The target is ribonuclease H from a Planctomycetota bacterium.

Target sequence: MTATKYCIWTDGACRGNPGHGGWAYIIRADDGTEDVCYDYDPSTTNNRMELTAVLEALRSIPEGSSAQLFSDSQYVVKGMSQWVAGWQKRNWRKADGKPVLNDDIWKRLVEIASSRKIQWNWVEAHAGQVENERCDALANRAIDEAP

Starting antibody Fv, with heavy (H:) and light (L:) chains each numbered sequentially: VH: QVQLQQSDAELVKPGASVKISCKASGYTSSYYYMHWVKQKPEQGLEWIGYIYLYDGKTKYNEKFKGKATLTADKSSSTAYMQLNSLTSEDSAVYFCKMWVGGYWGQGTTLTVSS VL: DIVMTQSQKFMSTSLGNRVSVTCKASQNIGSFLAWFQQKPGQSPKTLIYSASSRASGVPDRFTGSGSGTDFTLTINNVQSEDLAEYFCQQYISYSRTFGGGTKLEIK

Predicted complex (target, then binder):
Amino acid sequence: MTATKYCIWTDGACRGNPGHGGWAYIIRADDGTEDVCYDYDPSTTNNRMELTAVLEALRSIPEGSSAQLFSDSQYVVKGMSQWVAGWQKRNWRKADGKPVLNDDIWKRLVEIASSRKIQWNWVEAHAGQVENERCDALANRAIDEAP
Amino acid sequence: QVQLQQSDAELVKPGASVKISCKASGYTSSYYYMHWVKQKPEQGLEWIGYIYLYDGKTKYNEKFKGKATLTADKSSSTAYMQLNSLTSEDSAVYFCKMWVGGYWGQGTTLTVSS
Amino acid sequence: DIVMTQSQKFMSTSLGNRVSVTCKASQNIGSFLAWFQQKPGQSPKTLIYSASSRASGVPDRFTGSGSGTDFTLTINNVQSEDLAEYFCQQYISYSRTFGGGTKLEIK
Repeated sequence: MTATKYCIWTDGACRGNPGHGGWAYIIRADDGTEDVCYDYDPSTTNNRMELTAVLEALRSIPEGSSAQLFSDSQYVVKGMSQWVAGWQKRNWRKADGKPVLNDDIWKRLVEIASSRKIQWNWVEAHAGQVENERCDALANRAIDEAP
Repeated sequence: QVQLQQSDAELVKPGASVKISCKASGYTSSYYYMHWVKQKPEQGLEWIGYIYLYDGKTKYNEKFKGKATLTADKSSSTAYMQLNSLTSEDSAVYFCKMWVGGYWGQGTTLTVSS
Repeated sequence: DIVMTQSQKFMSTSLGNRVSVTCKASQNIGSFLAWFQQKPGQSPKTLIYSASSRASGVPDRFTGSGSGTDFTLTINNVQSEDLAEYFCQQYISYSRTFGGGTKLEIK
């Protein structure tokens, strides 16, 4: 039809907290094509890398498209499915009045996700899910290849 | 569906510059990477680099740094590749390509002849 | 750069036969390997991604196998329309590289 359907796998890795981090995604279109992307951040956290992987993956698919997104981050999946509505209502403040951590990335992610139809799927890390393991390898490759 | 339309074949003299365009039609987003690939007759394919249409971020094959400059106009969904200081070694067919989605442009033949 | 080597430049076969095109990577690329078909005067077309997964619309007589450094594209029951050049390509690195190509001729 008119909208391409995507499957997306994302992963973030960080050596230390904060520390050297990497993020990666694998995108597969329903026409049977696939691409990957990964990058390095010298000083970051695992949650920031998990969020960045998702943001960059969604940035690479068209407005209006449908996707199944797979992440081993409960932070990402619960954030998008449960928490962001409340955060938006409270102008990105938590219930106790403190600022939402990583709101700089969350705001961008919510904005780009709003023009797509995303099904958010949690997958167990290191449990034999082939695409998740491929993605984990890329995130670690980003760190290993960094200057 | 999605079509990548490249500009017409070019015949140019050594030392000149050329700018090849690639317009995506049937695609309503600027959220994509456009890749460029060089193919010489009877030779393989060489990846030149990519540009992200939305923000203009680029990456280049080291071999083509200084030779190729990638730009884009996201409002018209058009990517551009400028090739500088042309020599006969730049004579080739140049393709634009979206990797995700499997779309290739039709190719633009560049002939550099004195 | 990751060097992709296709050791046979030309292959010749008959209709209905089986042919195997090989590709070797200079370093481990996992399964991040694609195969392309290019017919004369046309743009390349993706046949295989992820080393062994067929792209949409590709006949099941095309199969990909291998991982790491050694990869094979197998064409079973070769048809006249399979007259083309076949390229492997790694996409684990942002600097994508291609094999030199294998031209398939049909007697």

Every structure and binding effect described here is computed, and none is measured.

## Mutant 1

What happens when L:Y91A trims a tyrosine in CDR-L3 to alanine?

Result: Predicted binding is greatly reduced, and the starting Fv remains the working design. L:Tyr91 hydrogen-bonds to target Glu34 and rests against both Glu34 and Val36, on one strand of the target. Alanine has neither the hydroxyl nor the ring, which may explain the loss, but the mutant cannot be placed reliably on the target.

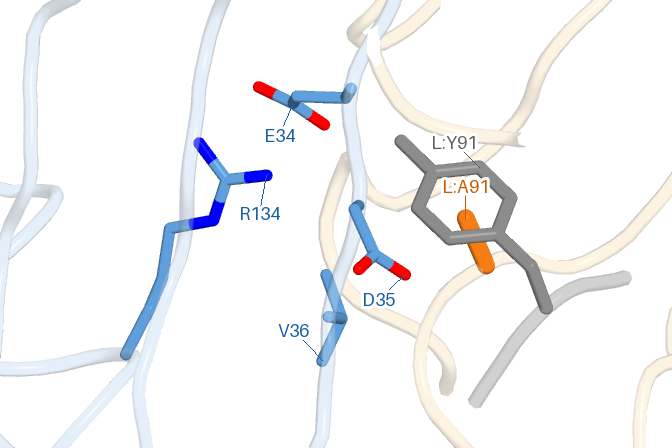
L:Y91A, with the old side chain in gray, the new in orange, and target Glu34, Asp35, Val36 and Arg134 in blue. These views use one predicted model apiece and draw its polar contacts as dashes; the text counts only contacts that most of the models share.

## Mutant 2

How does a larger hydrophobic replacement, L:Y91L, fare?

Result: This is also a large predicted loss and is dropped. The binding arrangement is again too uncertain to read. Hydrophobic bulk alone apparently cannot replace the tyrosine's fit against target Glu34 and Val36.

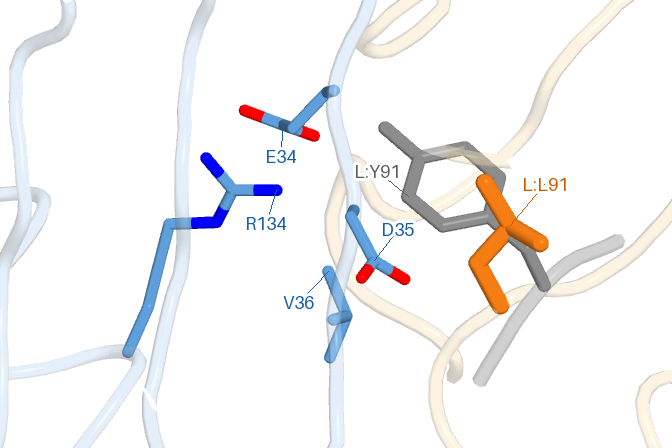
L:Y91L beside target Glu34, Asp35, Val36 and Arg134.

## Mutant 3

What follows from H:Y52K, which puts a positive charge in CDR-H2?

Result: Predicted binding is improved, and H:Y52K enters the working design. The tyrosine lies against target Arg59 and hydrogen-bonds to its backbone, whereas lysine forms a salt bridge with Glu56 on the same helix. H:Lys57 also pairs with target Asp39. These charge pairs seem to outweigh the loss of the H:Asp55 bridge to Arg59 and of the H:Tyr33 contact with target Ser60.

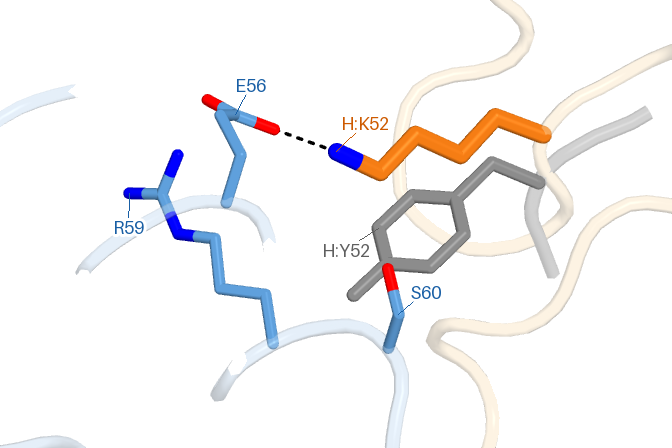
H:Y52K with target Glu56, Arg59 and Ser60.

## Mutant 4

Does removing a CDR-L3 hydroxyl through L:S93A matter?

Result: Predicted binding is essentially unchanged, so serine stays. It only grazes target Tyr38, Arg141 and Glu145, and alanine still grazes the first two, suggesting that little depends on this hydroxyl. Elsewhere, H:His35 gains a hydrogen bond to target Asp35 while H:Tyr27 leaves target Pro62.

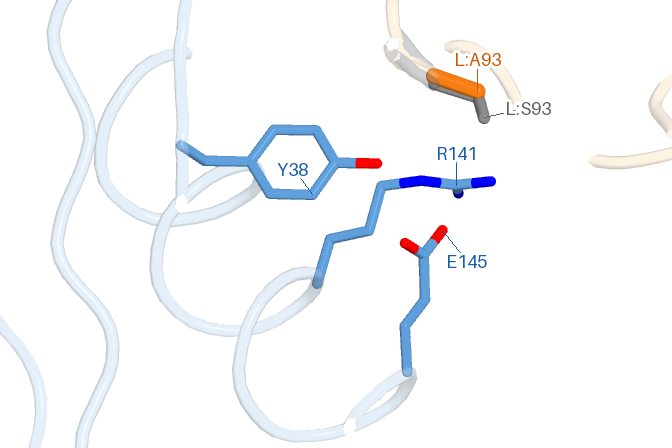
L:S93A near target Tyr38, Arg141 and Glu145.

## Mutant 5

What is the effect of making a neighbouring position polar with L:I92Q?

Result: The mutant is about level by the score and is not kept. Both side chains lean on target Arg141, in a helix. Glutamine adds a hydrogen bond to it, and H:Trp99 picks up contact with target Thr33. The new bond may merely repay the cost of taking polar groups out of water.

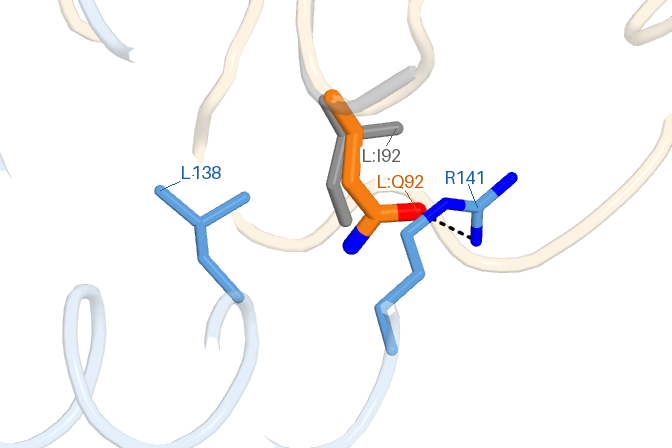
L:I92Q with target Leu138 and Arg141.

## Mutant 6

What if L:Y91G removes the side chain of L:Tyr91 altogether?

Result: The change is expected to hurt badly and is rejected. Glycine's backbone hydrogen-bonds to target Arg134, but the tyrosine's contacts with Glu34 and Val36 vanish. L:Ser31 also loses its bond to Arg134, and L:Phe32 comes away from target Val36 and Leu138. New contacts from H:Tyr33 and L:Arg96 do not compensate. The ring probably supports neighbouring CDR-L1 as well as making contacts of its own.

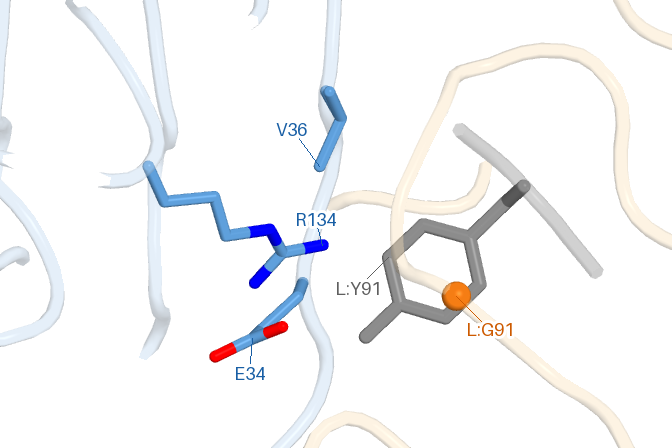
L:Y91G beside target Glu34, Val36 and Arg134.

## Mutant 7

How does a tyrosine-to-lysine change in CDR-H1, H:Y31K, turn out?

Result: It is inferior by the score, so tyrosine stays. H:Tyr31 sits against target Arg59. Lysine trades that contact for a salt bridge with target Glu63, but also approaches the positive Arg116. Repulsion there plausibly outweighs both the bridge and a new hydrogen bond from H:Tyr54 to Arg59.

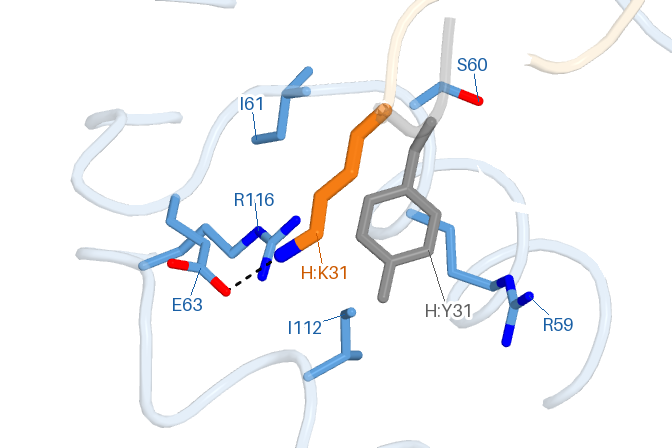
H:Y31K among target Arg59, Glu63, Ile112 and Arg116.

## Mutant 8

What does the uncharged H:Y31L do at the same position?

Result: There is no clear predicted gain or loss, and the change is set aside. Leucine makes no lasting contact with the target. H:Ser30 and H:Tyr32 settle against target Pro62 and Ser60, respectively, while H:Lys57 loses its bridge to Asp39. The ring thus seems dispensable, which points to charge as the trouble with lysine.

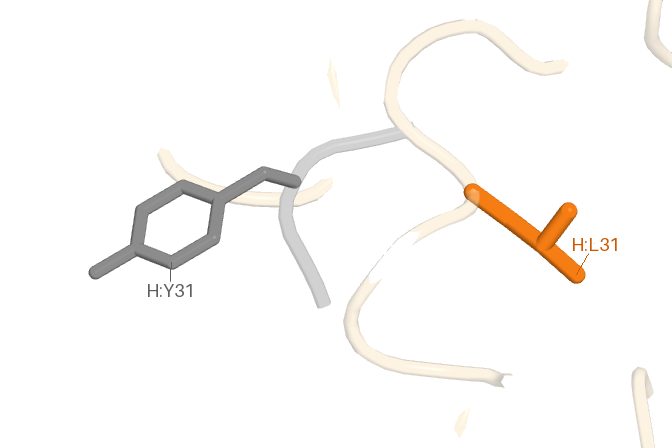
H:Y31L, with the old binder overlaid on the new pose and no target residue near enough to draw.

## Mutant 9

In CDR-H3, what comes of exchanging tryptophan for isoleucine with H:W99I?

Result: This is a predicted gain, and it joins H:Y52K in the working design. Either side chain presses against target Asp35, and L:Tyr91 now reaches that residue too. A smaller side chain may let the loops sit more comfortably on this strand, though the contacts differ too little to establish why.

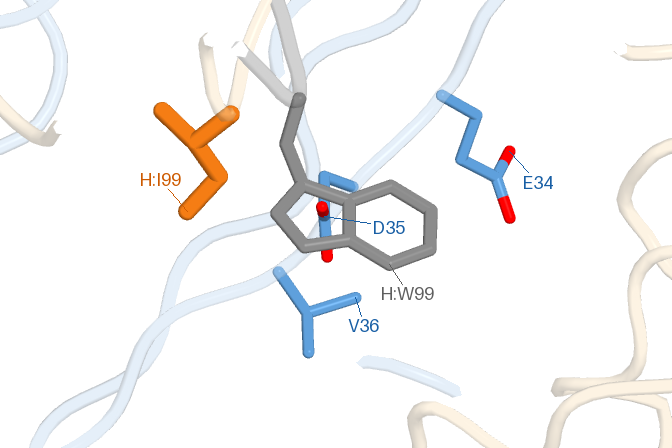
H:W99I against target Glu34, Asp35 and Val36.

## Mutant 10

Does one more carbon at the next position, H:V100I, make a difference?

Result: Predicted binding stays about the same, and valine is retained. Isoleucine keeps valine's contacts with target Tyr6 and Ile27 and adds Asp35, but L:Tyr91 loses its own contact with Asp35. The packing appears simply to be redistributed.

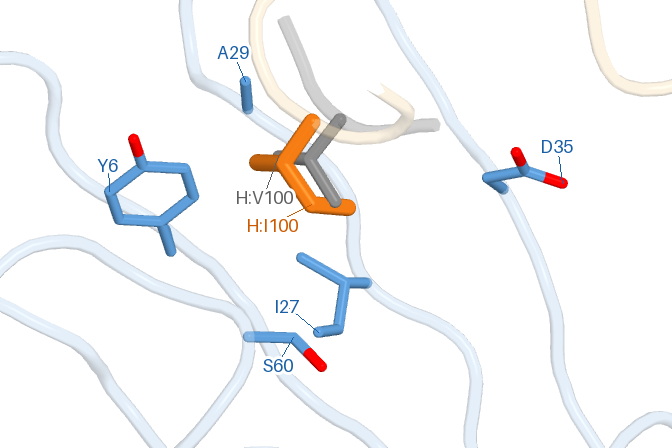
H:V100I with target Tyr6, Ile27, Ala29 and Asp35.

## Mutant 11

What happens when H:Y33I replaces a CDR-H1 ring with a branched side chain?

Result: The change is expected to help and is added to the working design. Tyrosine rests on target Cys37, while isoleucine only brushes Tyr25 and Ser60. Nearby, H:His35 gains a hydrogen bond to target Asp35 as L:Tyr91 loses contact with it. Removing the ring may ease crowding. The histidine bond alone is a doubtful explanation, since it also appears with the neutral L:S93A.

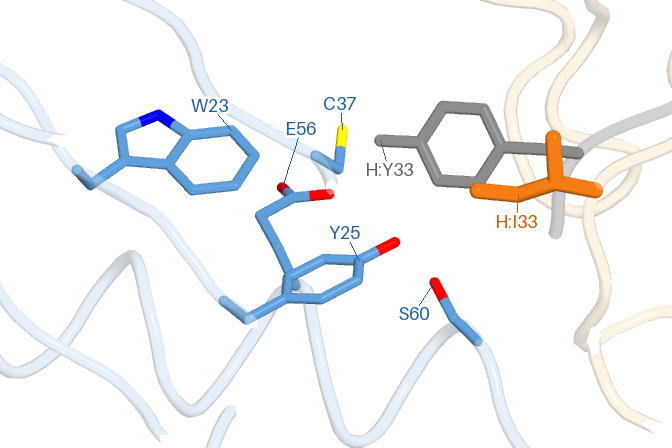
H:Y33I near target Tyr25, Cys37 and Ser60.

## Mutant 12

How does L:Y91Q, which offers a polar amide in place of tyrosine, compare?

Result: It is far inferior by the score and is discarded. Glutamine could in principle hydrogen-bond to target Glu34, but here it merely skims Val36. Framework residue L:Tyr49 also loses its packing with target Arg28 and Glu34, although L:Tyr94 gains a bond to the backbone of target Tyr38. A flexible polar group seems no substitute for a hydroxyl held on a rigid ring.

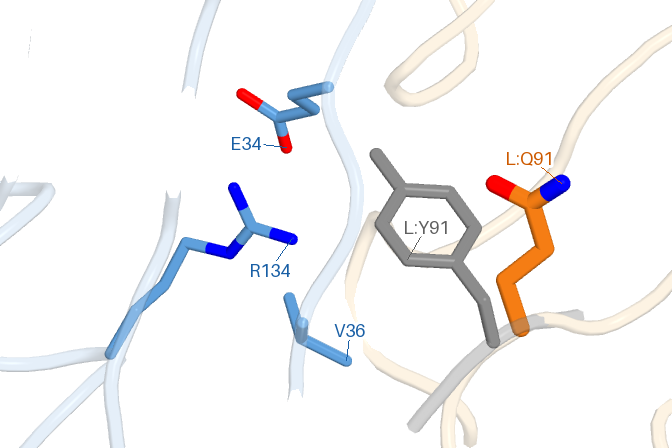
L:Y91Q beside target Glu34, Val36 and Arg134.

## Mutant 13

What does lengthening a polar side chain in CDR-L2 with L:S50N do?

Result: Predicted binding is effectively unchanged, so serine stays. It has only glancing contact with target Arg28, Glu34 and Arg134, whereas asparagine lies against Arg134 and hydrogen-bonds to it. H:Tyr32 and H:Val100 gain packing too, but L:Ser56 loses its backbone bond to target Asp31. These effects may cancel.

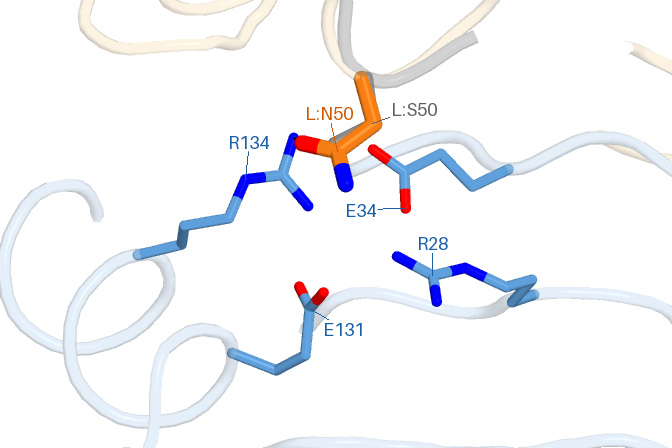
L:S50N with target Arg28, Glu34, Glu131 and Arg134.

## Mutant 14

How does the design respond to H:Y27L, early in CDR-H1?

Result: The change is expected neither to help nor to hurt, and is not adopted. Leucine covers Pro62, in a target loop, as tyrosine does. A nonpolar surface appears sufficient for this contact.

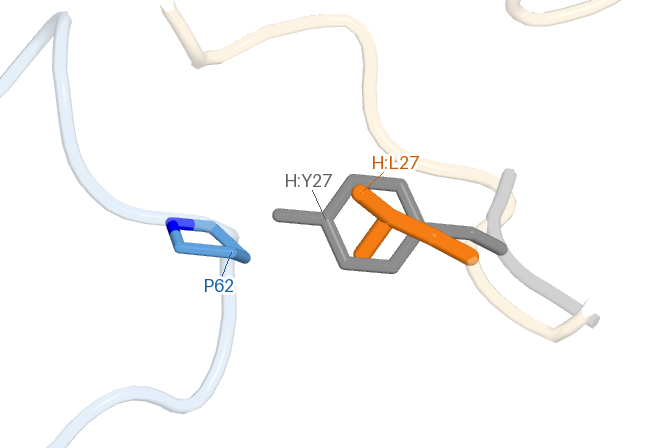
H:Y27L against target Pro62.

## Mutant 15

What if H:G102R adds a long, charged side chain to CDR-H3?

Result: The score barely moves, and glycine is kept. Glycine sits at the fringe of target Asp31 and Thr33. Arginine only brushes Thr33 and forms no salt bridge with Asp31, so its charge seems to go unused. H:Val100 gains contact with target Ala29, without evident benefit.

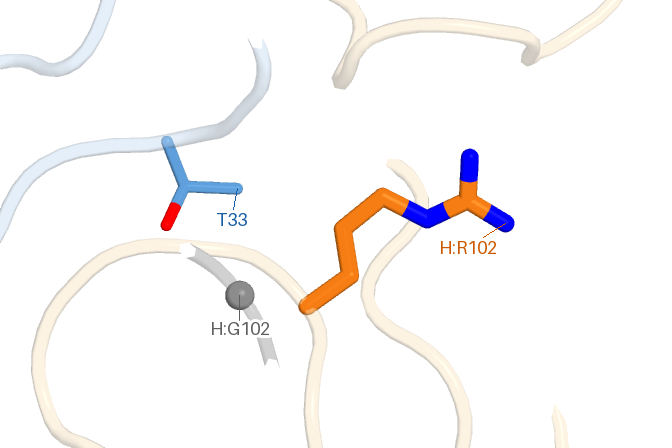
H:G102R near target Thr33.

## Mutant 16

What is the effect of constraining the CDR-H3 backbone with H:I99P?

Result: Predicted binding is roughly unchanged, and isoleucine stays. Proline keeps the contact with target Asp35 but loses the backbone hydrogen bond to Thr33, and the antibody shifts on the target. H:Thr28 and H:Ser29 gain hydrogen bonds to target Asp31 and Tyr6, respectively. Meanwhile, H:Lys52 loses its bridge to Glu56, H:Tyr54 leaves Arg59 and L:Tyr49 leaves Arg28. One set of contacts apparently offsets the other.

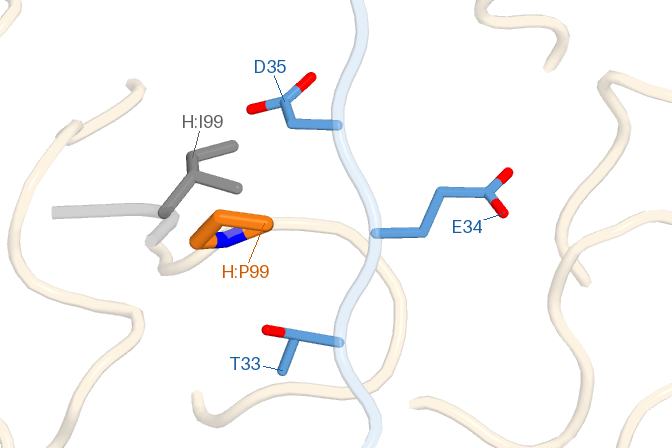
H:I99P with target Thr33, Glu34 and Asp35.

## Mutant 17

How does H:K52V, which puts a small nonpolar residue in CDR-H2, fare?

Result: Predicted binding is reduced, so lysine stays. Valine gives up the salt bridge with target Glu56 and finds no stable contact, and a new touch between H:Ile33 and target Ser60 does not make up for it. Lysine's advantage over both tyrosine and valine suggests that the charge pair matters.

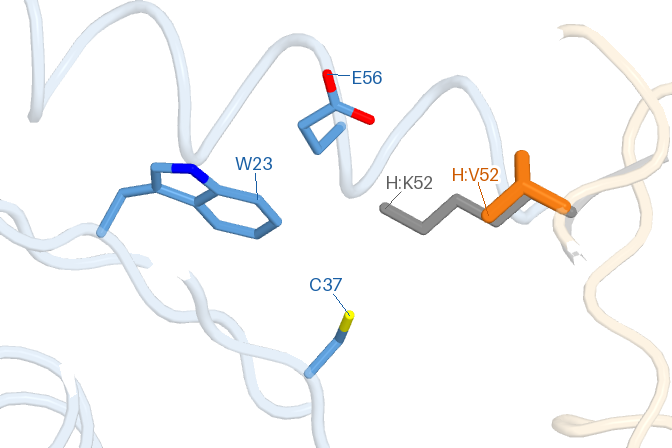
H:K52V near target Trp23, Cys37 and Glu56.

## What the predictions favor

The best design overall carries H:Y33I+H:Y52K+H:W99I. It is far superior to the start by the score, and its interface is modelled with confidence.

Final sequence: VH: QVQLQQSDAELVKPGASVKISCKASGYTSSYYIMHWVKQKPEQGLEWIGYIKLYDGKTKYNEKFKGKATLTADKSSSTAYMQLNSLTSEDSAVYFCKMIVGGYWGQGTTLTVSS VL: DIVMTQSQKFMSTSLGNRVSVTCKASQNIGSFLAWFQQKPGQSPKTLIYSASSRASGVPDRFTGSGSGTDFTLTINNVQSEDLAEYFCQQYISYSRTFGGGTKLEIK

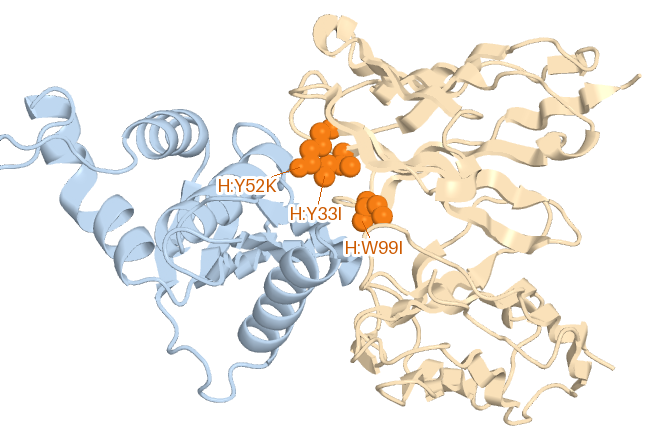
The whole final complex, with the target in pale blue, the binder in pale orange and the side chains of H:Y33I+H:Y52K+H:W99I as orange spheres.

The predictions favor a binder built around the target strand from Thr33 to Val36. Tyrosine at L:91 is the clearest requirement, meeting Glu34 and Val36 in a way that alanine, leucine, glycine and glutamine all fail to replace. L:Arg96 and H:His35 supply polar partners for target Asp35. On the flanks, L:Phe32 covers target Ile26, Val36, Arg134 and Leu138, and L:Tyr49 lies over Arg28, Gly32 and Glu34. The roles of these supporting residues rest on modelled contacts alone, as none is changed here.

In the heavy chain, the predictions favor lysine at H:52 to pair with target Glu56, and isoleucine over the original aromatics at H:33 and H:99. Proline does about as well at H:99, with a shifted pose. H:27 and H:100 tolerate the alternative nonpolar side chains tried against target Pro62 and Ile27.

The changes to avoid are replacing L:Tyr91, removing the charge at H:52, and placing lysine at H:31 near target Arg116. Extra hydrogen bonds from L:50 and L:92 to target arginines bring no predicted gain, so each new contact is best judged together with what it displaces.